Biochemist: The target is the bacterial molybdopterin synthase sulfur carrier subunit, with this sequence: MKIKVKLYTTLEKYAKGKVLENNTIILHKDTTLQGLSHYLNIPNDNGIVFLVNDSLKDKEFGLHEGDEVKIFSFIAGG

The starting nanobody is: QVQLQESGGGLVQAGGSLRLSCAASGSISSFFGMGWYRQAPGKEREFVATIFNLGIPAYADSVKGRFTISRDNAKNTVYLQMNSLKPEDTAVYYCAVERGIPSSGTLKVDYWGQGTQVTVSS

The predicted pose of the binder on its target:
Amino acid sequence: MKIKVKLYTTLEKYAKGKVLENNTIILHKDTTLQGLSHYLNIPNDNGIVFLVNDSLKDKEFGLHEGDEVKIFSFIAGG
Amino acid sequence: QVQLQESGGGLVQAGGSLRLSCAASGSISSFFGMGWYRQAPGKEREFVATIFNLGIPAYADSVKGRFTISRDNAKNTVYLQMNSLKPEDTAVYYCAVERGIPSSGTLKVDYWGQGTQVTVSS
């Protein structure tokens, strides 16, 4: 299963060595956003936002071929 | 405190367009998103769209492709362009400011506007 993943801000470092040149990741079918997060070694803390095709999804959402995933953090100093 | 003023609601025929505006004022220290929720009679308030401080928009599946959110940072104002309106879009639309999220998939709204009525006739 091929998906596109874009990591933002403090999460950009988790793409290194795992995301292909065209922002593509190859995953097992039936991978969830939580499974993607584990694959990328992203801490599963509060404040992580997942967008799938510009829609807000929870971490239990099952990914499909060609999905575009954006991941970023809300945790910033006030 | 933050104060939110919505405008641009009204009555429109199905297939028509409206543009909502929300101006934020007051103690705007840090918030991560501004957006829109709506509540139809007899239903729970539902997410419509937000634009995050990174300039990244997010939409509910029911409005994606028809609604566009944008932000004018100089005016602390967000806009919701609503095209191809349907009768099921009829609702009170509330401006919202989100400062944080509790856990995956759910935005935490810290400030609400008073709402503006949108009515789409068939």

Structural biologist: Every structure and every effect on binding here is a computed prediction, with nothing measured.

Biochemist: Numbering each chain sequentially, the first variant changes the binder from G to S at position 33, I to L at position 101 and S to P at position 104. What happens?

Structural biologist: It is expected to be a stronger binder and becomes the current lead. The contacts don't explain why. In CDR3, I101 rests against target G47 and V49, whereas L101 only grazes G47. Positions 33 in CDR1 and 104 in CDR3 make no consistent contact before or after.

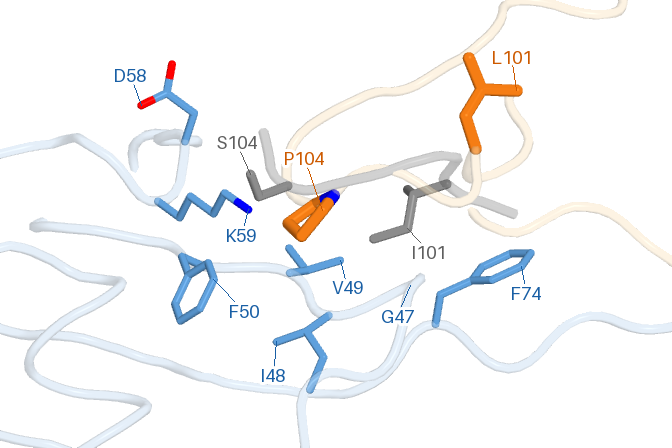
I to L at position 101 and S to P at position 104, with old side chains gray, new ones orange, and target residues including G47, V49 and D58 blue. Only one of the repeated predictions is pictured each time, with dashes for its possible hydrogen bonds; the discussion ignores those that don't recur across predictions.

Biochemist: What about A to F at position 58 with P to M at position 104?

Structural biologist: Expect a much weaker binder. A58 in CDR2 sits against target L51, and the variant has no reliable placement on the target. A phenyl ring may not fit where a methyl group does, though the other mutation could contribute.

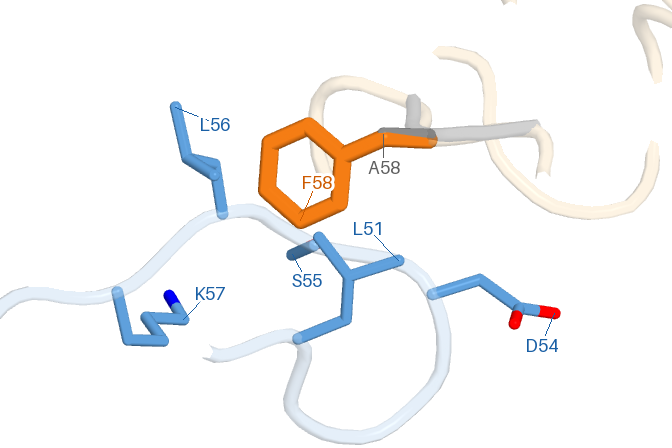
A to F at position 58, overlaid on the current lead's pose near target L51, D54 and S55.

Biochemist: And P to L at position 57, Y to S at position 59 and G to A at position 100?

Structural biologist: That variant is predicted to bind more weakly, for no obvious reason. In CDR2, position 57 still brushes target L51 and D54, and S59 keeps the hydrogen bonds to target D54 and S55, which use the binder's backbone. CDR3 even gains contact: A100 meets target F74, and G105 forms a backbone hydrogen bond with target I48.

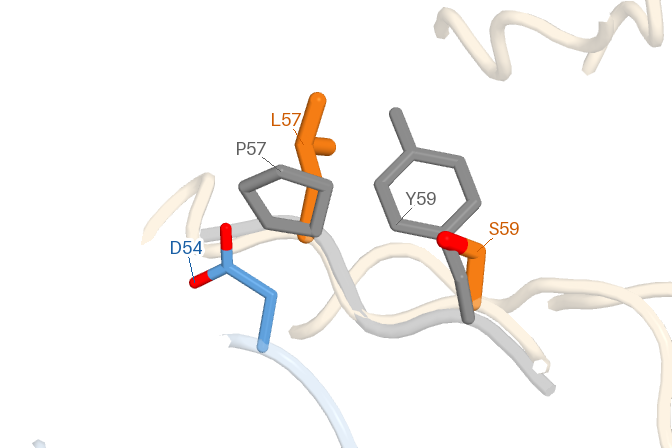
Y to S at position 59 and P to L at position 57, beside target D54.

Biochemist: How does A to K at position 58 fare with L to N at position 101?

Structural biologist: A far weaker binder is expected, with no dependable pose. A long, charged side chain replaces the alanine beside target L51, and a polar amide replaces the leucine near target G47. Either could be a poor match for nonpolar surface.

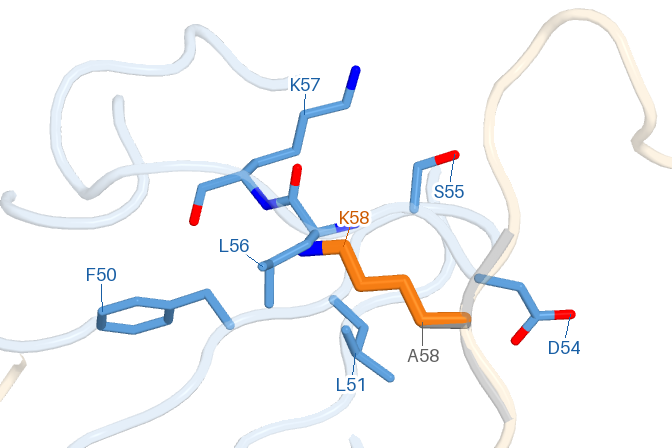
A to K at position 58, superimposed on the current lead's pose near target L51 and L56.

Biochemist: Take F to L at position 32, L to F at position 54 and G to R at position 100.

Structural biologist: The prediction is a weaker binder. In CDR1, F32 reaches target V49 and F74, but L32 keeps only F74. In CDR2, F54 retains target T9 and F72, while R100, like the glycine, just skims target F74. Lost hydrophobic contact might matter, as might the added bulk or charge.

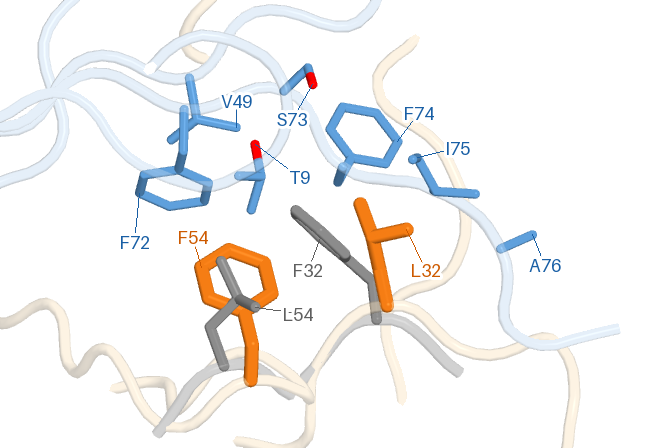
L to F at position 54 and F to L at position 32, with target T9, V49, F72 and F74.

Biochemist: What do G to L at position 100 and P to L at position 102 do?

Structural biologist: Predicted binding is about the same, so the current lead stays. L100 and L102 turn glancing contacts with target F74 and N46, respectively, into closer ones. Binder N53 also gains target F74, but binder F32 loses it, so the changes may cancel.

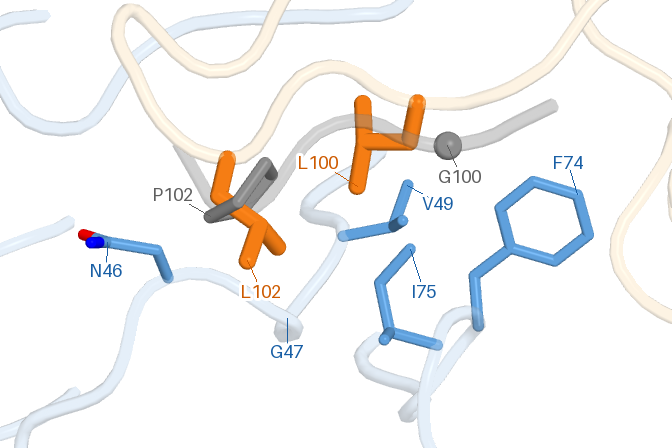
G to L at position 100 and P to L at position 102, near target N46 and F74.

Biochemist: And F to W at position 32 with I to V at position 56?

Structural biologist: This is expected to be a weaker binder. W32 holds target F74 but loses V49. In CDR2, I56 spans target Y8 and F72, while valine, a carbon shorter, reaches only Y8. Those losses may outweigh a new backbone hydrogen bond between binder G105 and target I48.

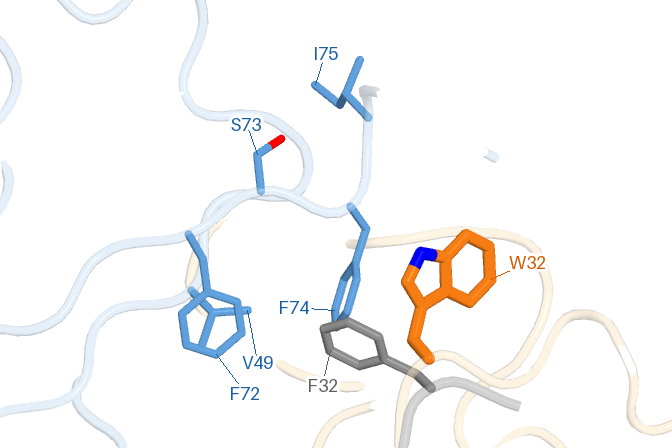
F to W at position 32, with target V49, F72 and F74.

Biochemist: What comes of F to G at position 32 and R to K at position 99?

Structural biologist: They are expected to make a stronger binder, and both enter the current lead. Position 32 gives up its ring contacts with target V49 and F74 and forms a backbone-to-backbone hydrogen bond with target I75. Glycine may let the main chain approach more closely. In CDR3, K99 lightly touches target F74, A76 and G77, where arginine has no lasting contact, so either mutation could be responsible.

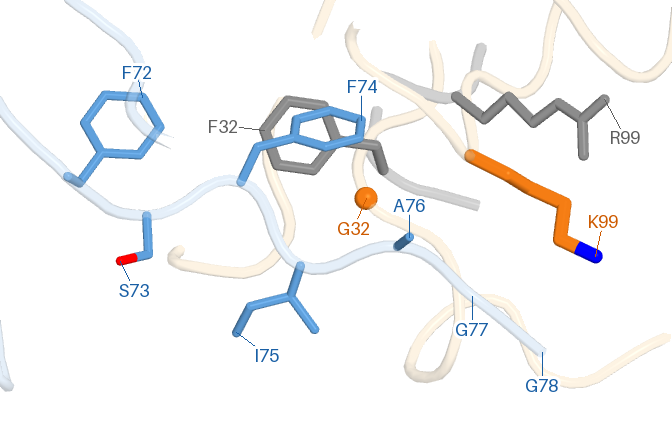
F to G at position 32 and R to K at position 99, beside target F74, I75, A76 and G77.

Biochemist: How about P to I at position 102 and L to I at position 107?

Structural biologist: Expected binding is essentially unchanged, and neither is kept. Position 102 still only grazes target N46. Further along CDR3, I107 preserves the leucine's contact with target L56 and adds F74, suggesting that either branched hydrophobic side chain suits this spot.

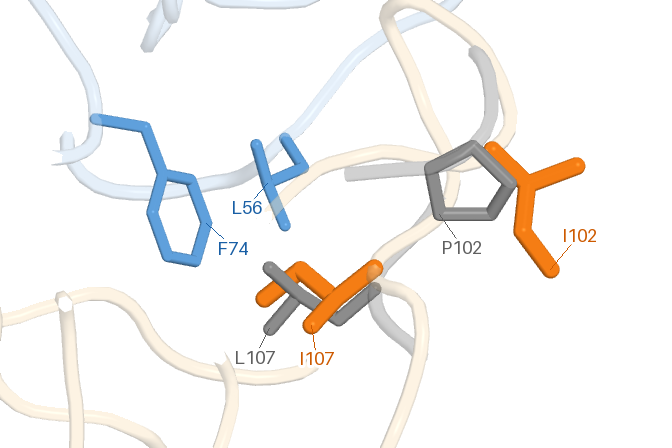
L to I at position 107 and P to I at position 102, with target L56 and F74.

Biochemist: Consider L to W at position 54 with G to Y at position 100.

Structural biologist: That gives a much weaker predicted binder. W54 adds target A76 to T9 and F72, and Y100 lies against target G47 and F74, but binder L101 loses its contact with F74. The large rings may gain their contacts at the expense of a neighbor's fit.

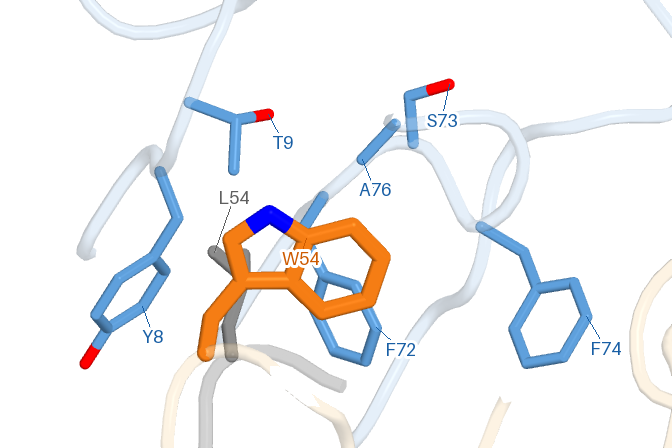
L to W at position 54, near target T9, F72 and A76.

Biochemist: And F to S at position 31 with N to S at position 53?

Structural biologist: A stronger binder is expected, and this becomes the current lead. In CDR1, F31 only skims target I75 and G77, whereas S31 nestles against G78. In CDR2, position 53 trades a faint touch on target I75 for closer contact with G77. Binder L101 also gains target I48. Small side chains plausibly leave room for the target's terminal glycines.

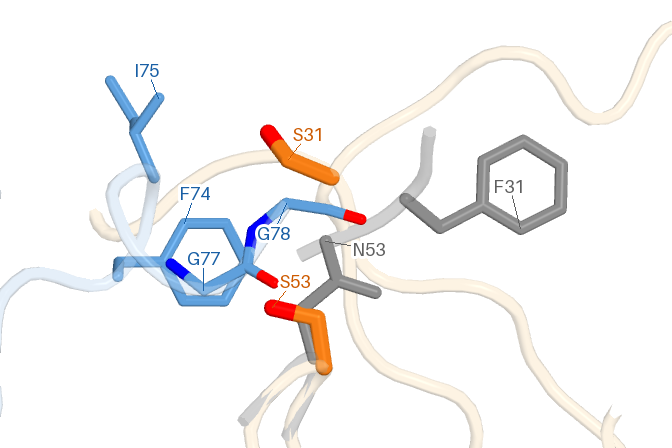
N to S at position 53 and F to S at position 31, with target I75, G77 and G78.

Biochemist: What about S to E at position 31, G to R at position 32 and G to Y at position 105?

Structural biologist: Binding is predicted to weaken. E31 meets target I75 instead of G78, and R32 loses the light touch on target F74 that glycine now makes. In CDR3, G105 brushes target L56, K57 and D58, but Y105 only L56. Binder L101 also loses target G47 and I48, and binder L107 loses target F74, so the extra bulk may displace the loops.

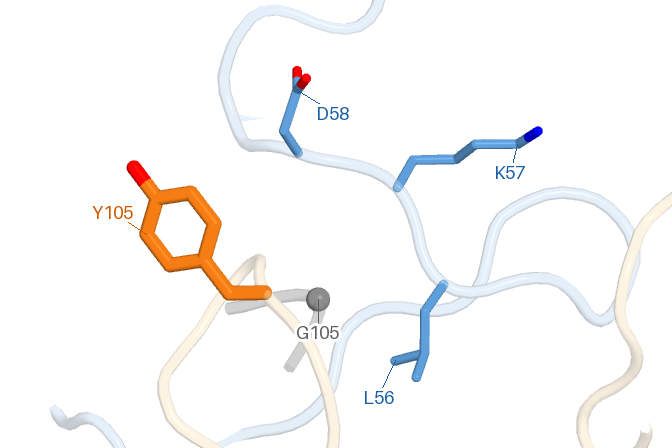
G to Y at position 105, beside target L56, K57 and D58.

Biochemist: What happens with S to F at position 30 and F to L at position 52?

Structural biologist: The variant is expected to be a far weaker binder, and its placement is uncertain. F52 in CDR2 covers target V49, L51, F72 and F74, a hydrophobic patch that leucine may fill poorly. Alternatively, a ring may crowd CDR1 where S30 just reaches target G78.

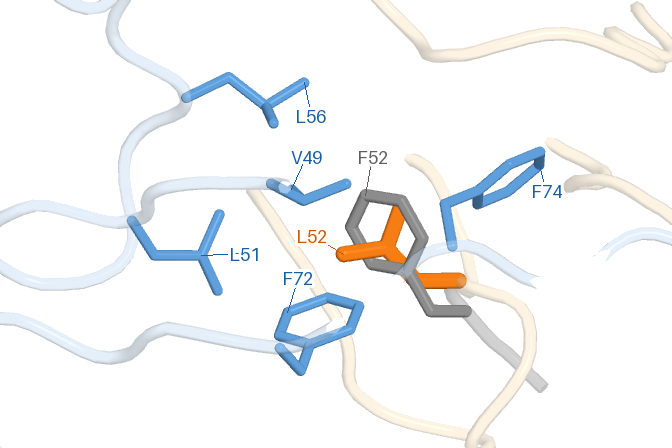
F to L at position 52, among target V49, L51, F72 and F74.

Biochemist: And L to F at position 101 with L to R at position 107?

Structural biologist: Much weaker binding is predicted. F101 keeps target G47 and F74 but exchanges I48 and V49 for N46. L107 lies against target L56 and F74, while R107 hardly reaches L56. Binder F52 loses target L51 too. Leucine probably fits these nonpolar sites better than a flat ring at 101 or a charge at 107.

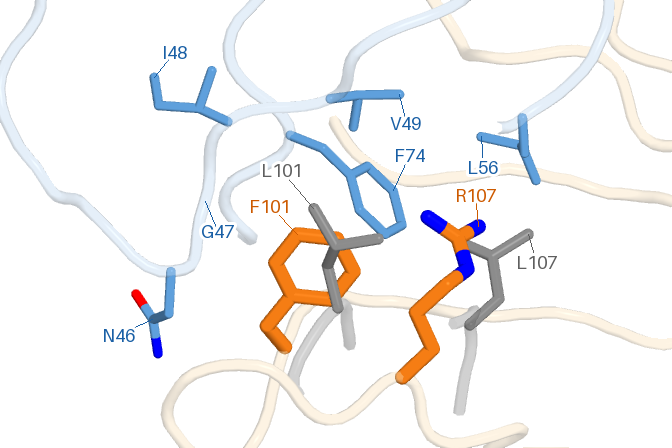
L to F at position 101 and L to R at position 107, with target N46, V49, L56 and F74.

Biochemist: How do L to H at position 54 and P to N at position 57 compare?

Structural biologist: They are expected to give a weaker binder than the current lead. H54 keeps target F72 and gains A76 but drops T9 and G77, and binder F52 loses target L51. Position 57 still grazes target L51 and D54. The more polar histidine may fit less well, or removing proline may loosen CDR2.

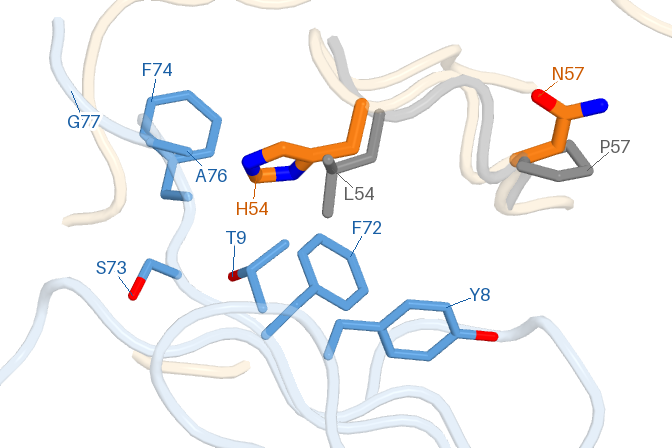
L to H at position 54 and P to N at position 57, with target T9, F72, A76 and G77.

Biochemist: Take S to G at position 33, L to I at position 54 and P to S at position 104.

Structural biologist: Expect a weaker binder. Position 33 skims target F74 either way. I54 keeps target F72 but swaps T9 and G77 for Y8, so where the side chain branches may matter. P104 in the current lead rests against target D58 and K59, and serine loses both.

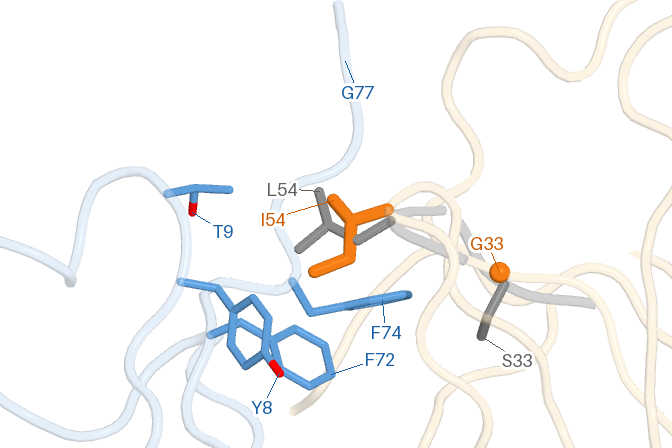
L to I at position 54 and S to G at position 33, near target Y8, T9, F72 and F74.

Biochemist: What about G to V at position 32, S to L at position 33 and L to N at position 101?

Structural biologist: This is expected to be a much weaker binder, without a trustworthy pose. Asparagine is probably a poor substitute for L101 against target G47, I48, V49 and F74. Larger side chains could also crowd target F74, which binder G32 and S33 only brush.

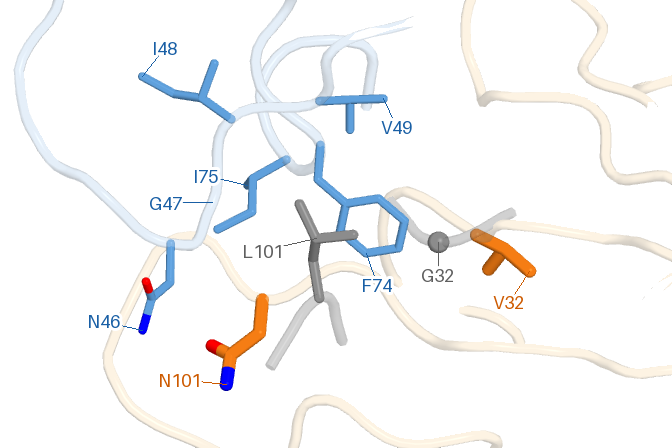
L to N at position 101 and G to V at position 32, overlaid on the current lead's pose near target G47, I48, V49 and F74.

Biochemist: Which design is best overall?

Structural biologist: The one carrying S31, G32, S33, S53, K99, L101 and P104. It has a confidently predicted interface and is expected to be a much stronger binder than the starting nanobody. Its sequence is: QVQLQESGGGLVQAGGSLRLSCAASGSISSSGSMGWYRQAPGKEREFVATIFSLGIPAYADSVKGRFTISRDNAKNTVYLQMNSLKPEDTAVYYCAVEKGLPSPGTLKVDYWGQGTQVTVSS

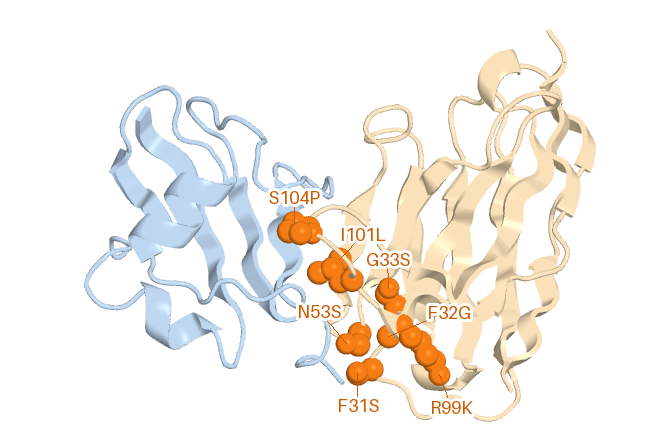
The whole final complex, with the target pale blue, the binder pale orange and side chains that differ from the start as orange spheres.

Biochemist: What does this target want from a binder?

Structural biologist: The predictions favor closely fitted hydrophobic cover for target V49, L51, F72 and F74. CDR2 supplies aromatic F52, aliphatic L54 and I56, and small A58. CDR3 adds L101, leucine or isoleucine at 107 against target L56, and P104 against target D58 and K59.

At the polar edge, the backbone of binder Y59 hydrogen-bonds to target D54 and S55. Framework D61 forms a salt bridge with target K57, framework K64 bonds to the backbone of target N53, and both bond to target S55, though no variant tests those two. Near the target's tail, small residues are favored at binder positions 31, 32 and 53.

Because the mutations come in groups, rules for single positions remain inferences. With that caution, the predictions favor avoiding bulk at binder positions 32 and 58, polar or charged side chains at 101 and 107, and replacements for F52 or L54, even ones that add contact.